# Reading a Proline-Centered Site on a Lipoprotein Domain

The most distinctive residue of this site is a proline that sits within a β-strand. It offers a binder a rigid, greasy surface with polar and charged neighbors on either side. The target is an ABC-type transport auxiliary lipoprotein component domain-containing protein from Gemmatimonadota, and the binder is a 91-residue minibinder made of three helices. All the structures and binding outcomes below were computed, not measured, so each effect is a prediction.

Target sequence: MRRWSLAFVLLAACYPTTTRPAMTPVPSADVAEWELFVPEATRALALALDADSIPVSRTEPNDGWLETPWFDARTLKPTTRRPLGDETVRLRAWIDPSQPNHSAITVEIVYRPVADPSRDGRSLERQVNAAHPVAQRVAAVMAKLVKLYGEPKVVSR

Starting binder sequence: MSIVEKFIEQTEENFDKVRQYAKDNLEEDDDELREEIINWATQIYQILIGRRIRYLFEEAEENGDEELLEEAEDYAEDSKEGFEELIKEIQ

Co-folded model of the target and the binder:
């Protein structure tokens, strides 16, 4: 067993860790704020996406994480094909504490515009444009949830 | 600035936001608000800081970077101490 693997076990017992992947959202990801603590906001988003046939495959309410596999944008079904082009997309969401009883929800819908085996796949991922069918579908889900849990957003530029 | 220095700065910023909010809003006999603020601070520590700790340890392990491992351990220790101090201040 490597020394660092043992250190991770000891530190996990003493310090907070999360099951959430160690990555940050794409810069253009959509952000909303809801009056819910993180676990409740995560569950609400997961339920709403599931109800709209988005193939959520992992939900971690206590860590504020939600993801799909790569899925076909037309059929909304998961796929094992190598992702290339915006007909194969993946959704990820980060739910973070922002204020007492509030969570900031960051949603990304990404695709890979090119195949480049010399680069890490995450580095190739780009946000789909707002006209993309999955983006429009998710925007409608988010608009419904804002009415239920959101406060009027102060304009941010 | 390095990724660890950036995380330290942002951690201090988040804890200061909690302090300022408590200063501006918390009255001595408002136990419900106090609990909400403690829960908020706890989520910052468990979710935001935990994510960063995991990121740093995974990067150090993947790259065999002993210097980053030491920085990650220091960040984890300092963040824990800062969180414990913050909770004491609110209680």

The strand proline is the target's Pro97, flanked by Asp96 and Ser98. Nearby lie the target's Phe37 and Val38, a loop containing Tyr15 and Pro16, and the positively charged Arg20. In the starting design, helix 2 of the binder supplied most of the contacts. Ile44, Ile47 and Leu48 met Pro97, Trp40 covered the strand's far end, and Tyr45 met Pro16. Helix 3 leaned on Tyr15.

## The rim: binder positions 17 and 57

The first variant combined K17E in helix 1 with F57K in helix 2, and its predicted binding was stronger, so both mutations were carried forward. Lys17 had made no steady contact, and Glu17 only grazed the target's Ser98. Phe57 had rested against the target's Leu11, whereas Lys57 lightly touched Tyr15. Elsewhere, the binder's Gln43 gained contact with Phe37 and a hydrogen bond to the backbone of Val38. Those gains may have contributed, but the pair leaves the credit undivided.

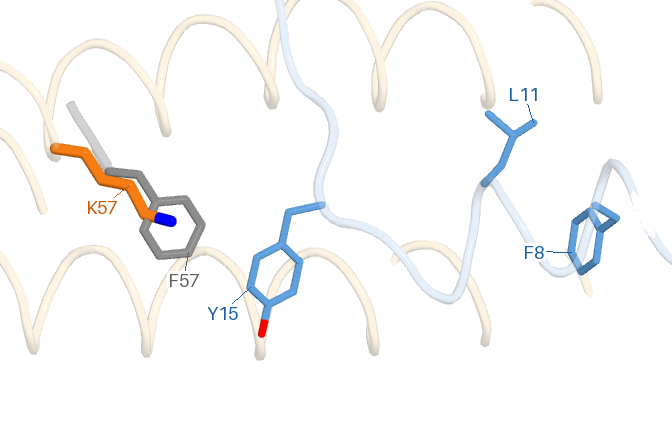
F57K in close-up, with the old side chain in gray, the new one in orange, and the target's Phe8, Leu11 and Tyr15 in blue. Dashes in these pictures mark polar contacts in a single prediction; the text follows the consensus of the predictions, so the two can differ.

## The strand center: binder position 47 and its neighbors

W40F/I47T, both in helix 2, was predicted to be highly damaging, and the running best stayed as it was. Trp40 had covered the target's Ser98, Gln99 and Pro100, while Ile47 had nestled among Val38, Asp63 and Pro97. The model could not place the mutant with confidence, so there were no new contacts to interpret. Threonine is smaller and more polar than isoleucine, which may suit this greasy spot poorly, but the pair does not isolate it.

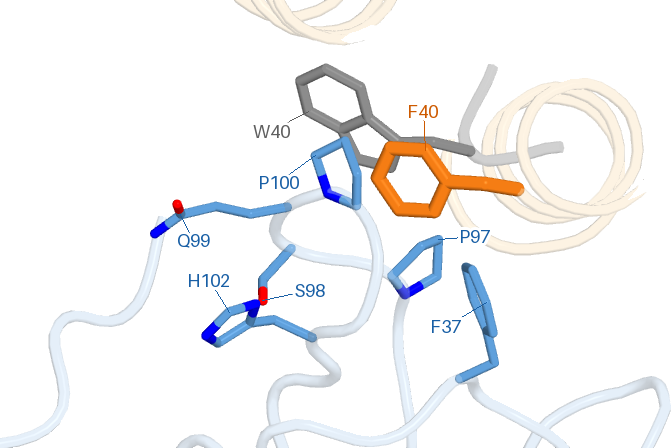
W40F in close-up, with the target's Phe37, Pro97, Ser98, Gln99, Pro100 and His102.

I47T returned beside R54H, and predicted binding was again much weaker; neither mutation was kept. Arg54, further along helix 2, had hydrogen-bonded through its side chain to the backbone of the target's Thr18, Thr19 and Arg20. No reliable placement emerged for His54 or Thr47. Histidine is shorter than arginine and may not have replaced those bonds, so either change could have contributed.

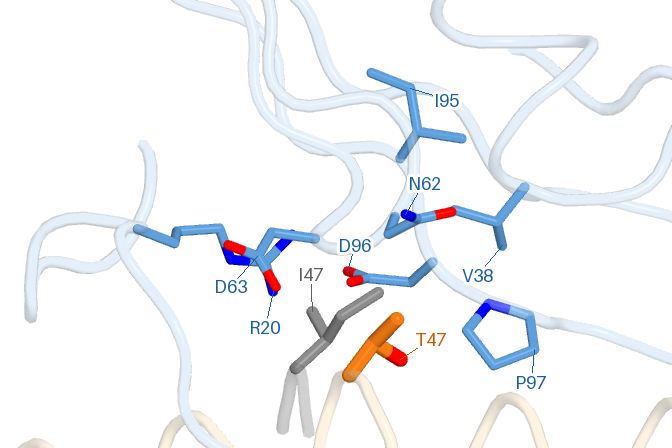
I47T in close-up, with the target's Arg20, Val38, Asn62, Asp63, Ile95, Asp96 and Pro97.

The next variant, I47H/R51T, was predicted to destabilize the complex severely and was set aside. Arg51 had stood near the target's Arg20, a meeting of like charges, so its removal might have looked attractive. The modeled pose was too uncertain to show what His47 or Thr51 did. A polar histidine ring in place of isoleucine is a plausible cause, though not a proven one.

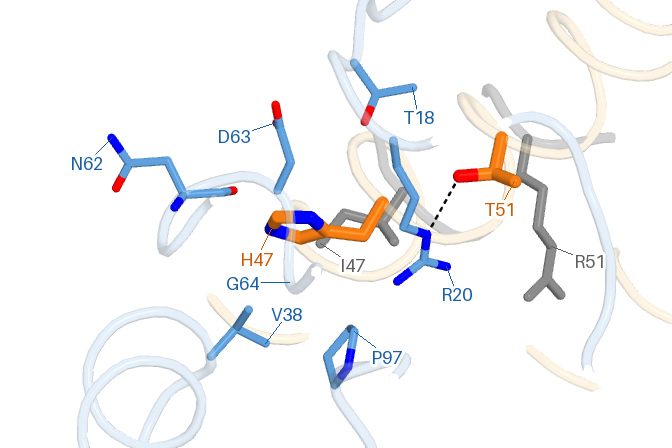
I47H and R51T in close-up, with the target's Thr18, Arg20, Val38, Asn62, Asp63, Gly64 and Pro97.

With I37E/Q46F, predicted binding was far weaker, and the running best was unchanged. Both positions lie on helix 2 and had made only glancing contact, Ile37 with the target's Pro100 and Gln46 with Pro16. Contacts that light do not explain so large a loss, and the mutant's own placement was too doubtful to help.

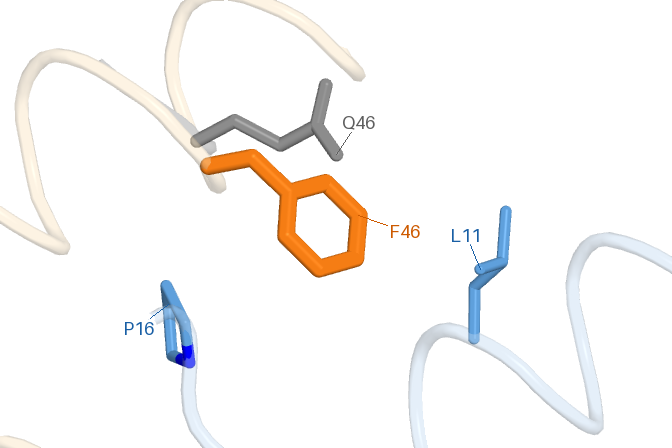
Q46F in close-up, with the target's Leu11 and Pro16.

I37V/I47L made gentler substitutions, and it was still predicted to be harmful, though less drastically. The running best stood. Val37 and Leu47 both remained hydrophobic, but neither could be placed dependably. Leucine matches isoleucine in size and differs in branching, so side-chain shape may matter beside Val38, Asp63 and Pro97. The accompanying change at position 37 keeps that open.

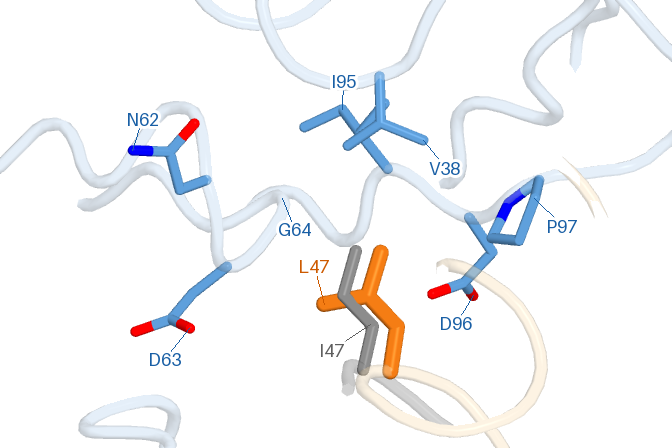
I47L in close-up, with the target's Val38, Asn62, Asp63, Gly64, Ile95, Asp96 and Pro97.

## The Phe37 side: binder positions 36, 39 and 40

E36F/K57E was predicted to be severely damaging and was not carried forward. Glu36, near the start of helix 2, had rested against the target's Phe37, and Lys57 had brushed Tyr15. A phenylalanine facing a phenylalanine can look promising on paper, yet the model gave no trustworthy arrangement for it. The earlier contacts do not explain the size of the loss.

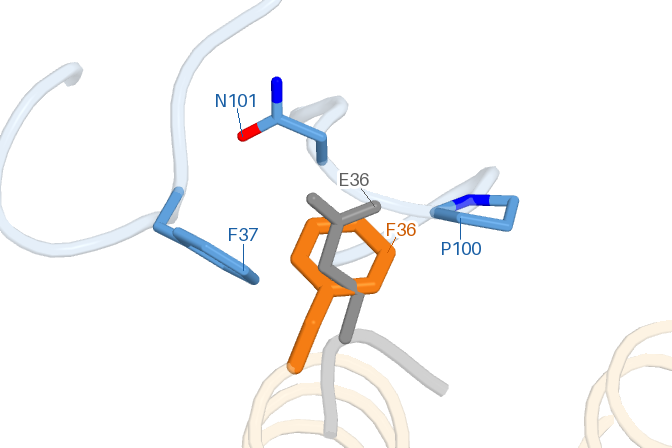
E36F in close-up, with the target's Phe37, Pro100 and Asn101.

W40F then appeared with Y45L, and predicted binding was weaker, so the running best held. The binder adopted a different pose. Phe40 now met the target's Ala7 and Leu10 instead of Ser98, Gln99 and Pro100, while Leu45 lost the steady contact that Tyr45 had made with Pro16. Leucine lacks an aromatic ring to lay against a proline, which may have weakened that anchor.

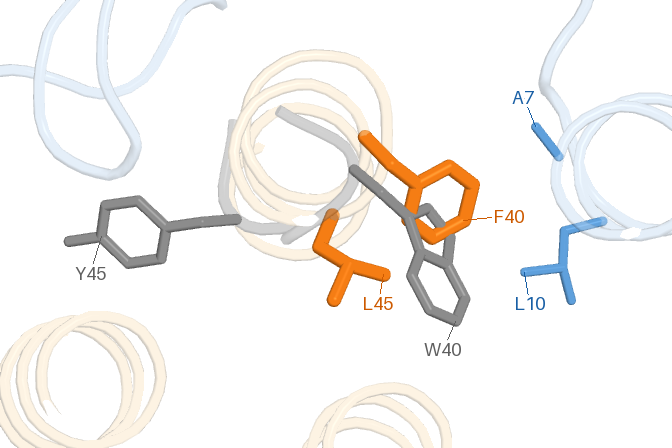
W40F and Y45L in close-up, with the old binder laid onto the new pose and the target's Ala7 and Leu10 shown.

W40F was next paired with N39R, and this variant was predicted to be advantageous; both mutations joined the running best. Asn39 had packed against the target's Phe37. Arg39 kept that contact and added a salt bridge with the target's Glu40, a sensible match of opposite charges. The binder's Phe40 still covered Ser98, Gln99 and Pro100, and now reached Pro97 as well. Two hydrogen bonds disappeared, from Gln43 to the backbone of Val38 and from Arg54 to the backbone of Thr19, but the predicted balance was favorable. The share owed to each mutation is unknown.

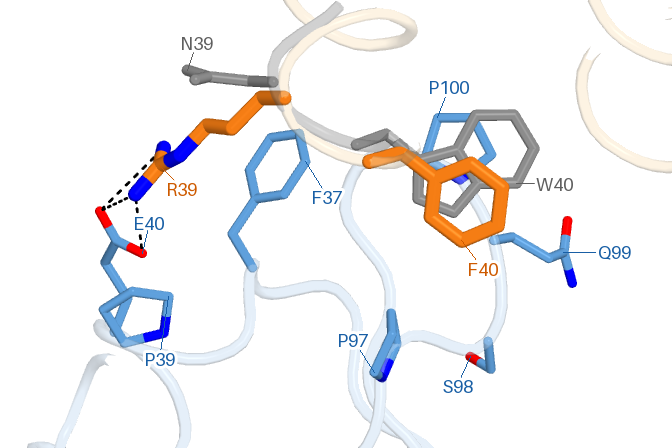
N39R and W40F in close-up, with the target's Phe37, Pro39, Glu40, Pro97, Ser98, Gln99 and Pro100.

## The Tyr15 and Pro16 loop: binder positions 76 and 45

A76I, a single mutation in helix 3, was predicted to stabilize the complex and was carried forward. Ala76 had already touched the target's Tyr15, and Ile76 kept the same partner. The larger hydrophobic side chain probably offers the aromatic ring more surface. Arg54 also regained its hydrogen bond to the backbone of Thr19. With no second mutation present, the predicted gain belongs to A76I.

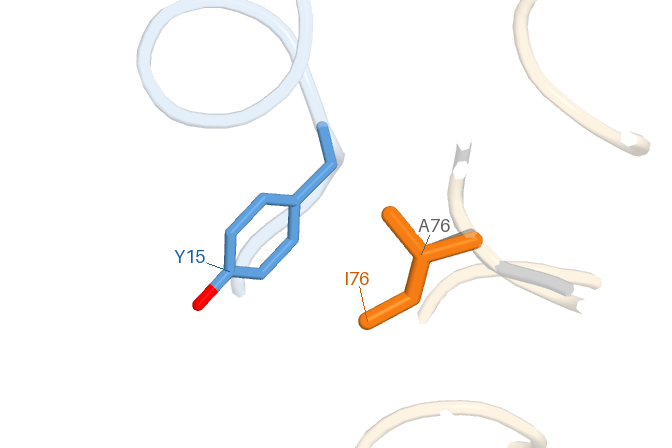
A76I in close-up, with the target's Tyr15.

Q10E/Y45L brought much weaker predicted binding and was dropped. Position 10, in helix 1, had no steady contact before or after. Leu45 only skimmed the target's Pro16, where Tyr45 had packed firmly, and the pose shifted. Arg39 and Gln43 both lost Phe37, while the binder's Glu36 moved close to the target's Glu40, an unfavorable pairing of like charges. The weaker hold on Pro16 is a likely contributor, although Q10E was present too.

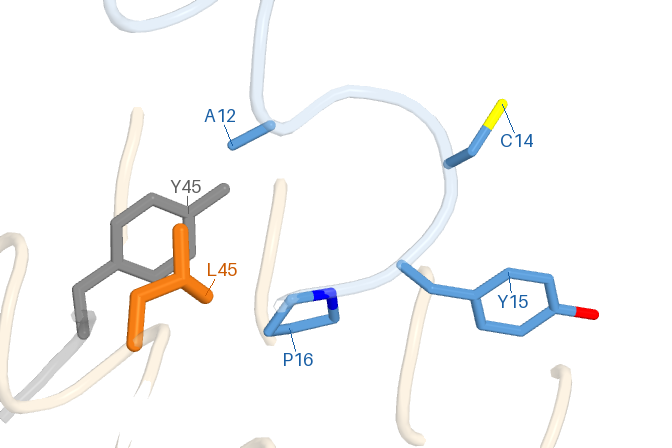
Y45L in close-up, with the target's Ala12, Cys14, Tyr15 and Pro16.

## The strand's far end: binder positions 40, 43 and 46

F40W/E77K restored the original tryptophan alongside a charge reversal in helix 3, and it was predicted to be harmful. The running best kept Phe40 and Glu77. Trp40 still covered the target's Ser98, Gln99 and Pro100 but gave up Pro97. Glu77 had merely brushed Leu11, and Lys77 made no steady contact. The bulkier tryptophan may fit less comfortably here, but this pair cannot prove it.

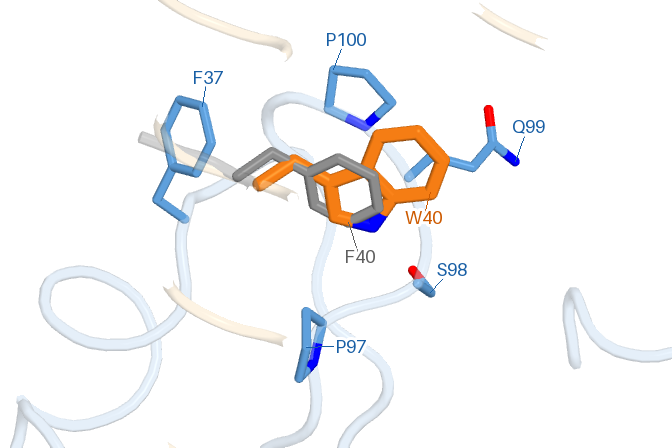
F40W in close-up, with the target's Phe37, Pro97, Ser98, Gln99 and Pro100.

Q43H was tested alone, and its predicted binding was weaker, so Gln43 stayed. Gln43 had touched the target's Phe37, Val38 and Pro97; His43 kept Phe37 and Pro97 but exchanged Val38 for Pro39. Histidine's rigid ring may suit this spot less well than glutamine's flexible chain. The loss belongs to this mutation, though the contacts explain it only in part.

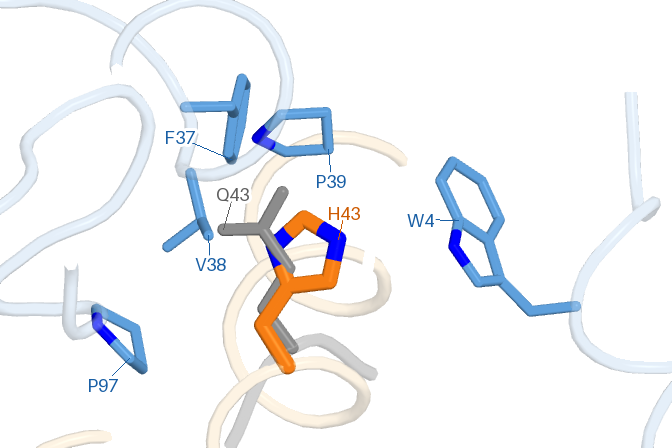
Q43H in close-up, with the target's Trp4, Phe37, Val38, Pro39 and Pro97.

F40G/Y45R was predicted to be extremely damaging, and neither mutation was adopted. Phe40 had spanned Pro97 through Pro100, and Tyr45 had held Pro16. Glycine has no side chain with which to cover the strand, and arginine puts a charge where an aromatic ring had been. Either loss could matter, but the model settled on no dependable pose.

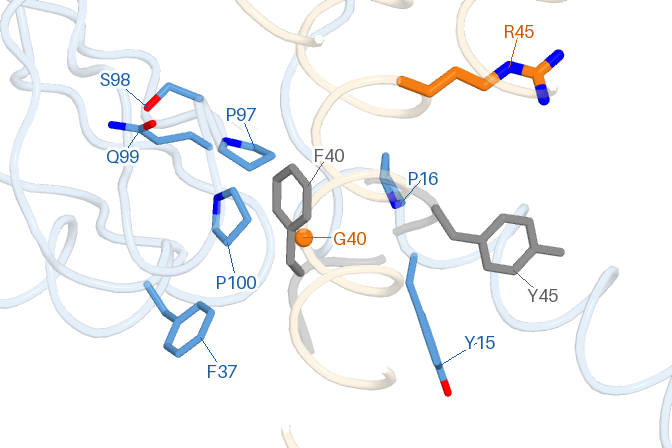
F40G and Y45R in close-up, with the target's Tyr15, Pro16, Phe37, Pro97, Ser98, Gln99 and Pro100.

F40W was tried again, now with Q46E, and predicted binding fell sharply; the running best was retained. This time Trp40 touched the same four strand residues as Phe40, so lost contacts there cannot explain the result. Gln46 had grazed Pro16, Asn62 and Asp63, while Glu46 packed against Pro16 alone. A new negative charge near the target's Asp63 may have been unwelcome. Lys57 gained contact with Tyr15, which did not offset the predicted loss.

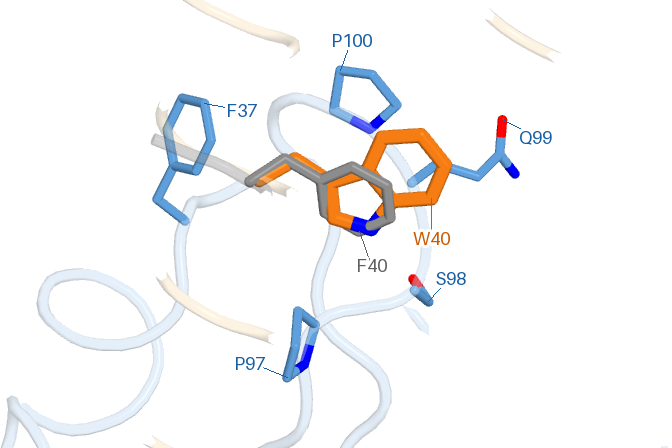
F40W in close-up, with the target's Phe37, Pro97, Ser98, Gln99 and Pro100.

## The Arg20 corner: binder position 51

E17M/R51E was predicted to be helpful, and both mutations entered the running best. Met17 grazed Ser98 just as Glu17 had. The larger change in contacts came in helix 2. Arg51 had formed a salt bridge with the target's Asp96 while sitting uncomfortably near Arg20; Glu51 gave up the first and formed a salt bridge with Arg20 instead. Replacing like charges with opposite ones is a reasonable explanation, though E17M may have contributed.

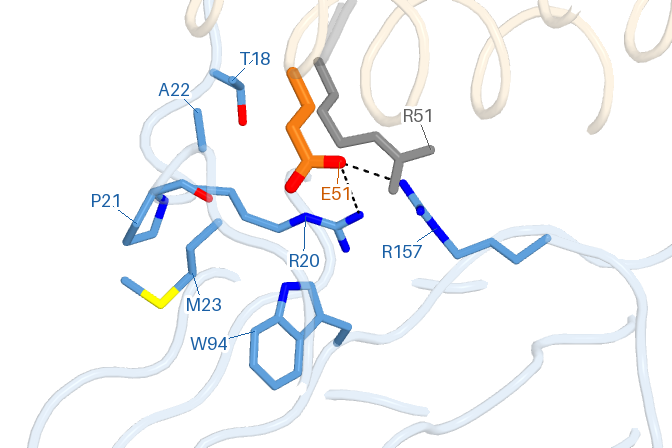
R51E in close-up, with the target's Thr18, Arg20, Pro21, Ala22, Met23, Trp94 and Arg157.

Y45L/E51R was predicted to destabilize the complex strongly, and the running best stood. Leu45 still packed against Pro16. Arg51 recovered its salt bridge with Asp96 but again faced the target's Arg20, and Lys57 lost a hydrogen bond to Tyr15. The returning charge clash fits the weaker prediction, but Y45L could also have played a part.

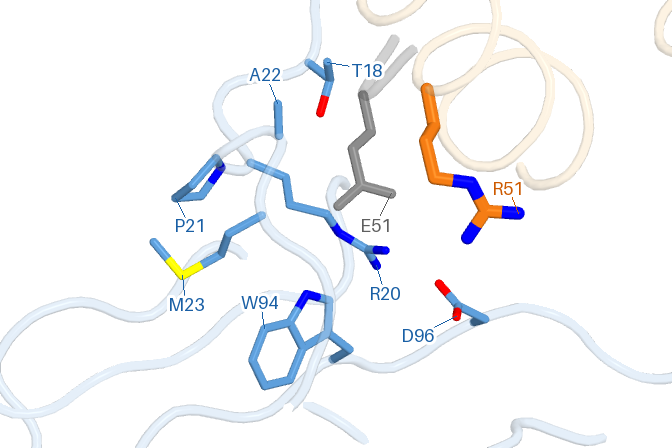
E51R in close-up, with the target's Thr18, Arg20, Pro21, Ala22, Met23, Trp94 and Asp96.

## The overall best design

The strongest prediction belonged to the variant that introduced E17M/R51E. Relative to the start, it carried K17M, N39R, W40F, R51E, F57K and A76I, and its predicted binding was far stronger.

Final binder sequence: MSIVEKFIEQTEENFDMVRQYAKDNLEEDDDELREEIIRFATQIYQILIGERIRYLKEEAEENGDEELLEEAEDYIEDSKEGFEELIKEIQ

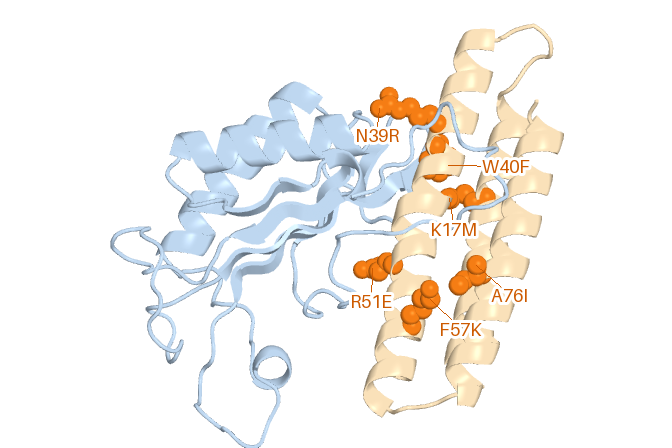
The whole final complex, with the target in pale blue, the binder in pale orange, and the side chains that differ from the start as orange spheres.

## What this target wants from a binder

The predictions favor a helix whose hydrophobic face lies along Pro97. Isoleucine at position 47 is the safest choice there: threonine, histidine and leucine all accompanied weaker predictions, though always with a second mutation. Ile44 and Leu48 also met Pro97 but were never varied. At position 40, phenylalanine is favored over tryptophan in the later background, and glycine is best avoided. Glutamine at 43 is better supported, since histidine was worse on its own.

Around the loop, the predictions favor a tyrosine at 45 against Pro16; leucine and arginine there never appeared in an improved variant. A larger hydrophobic side chain at 76, facing Tyr15, has the clearest support, because A76I was tested alone.

Charge should answer charge. An arginine at 39 can pair with the target's Glu40, and a glutamate at 51 can pair with Arg20, whereas an arginine at 51 faces a like charge. Arg54 is worth keeping for its hydrogen bonds to the loop backbone. Positions 36, 37 and 46 call for caution: their variants were predicted to be worse, for reasons the contacts do not fully reveal.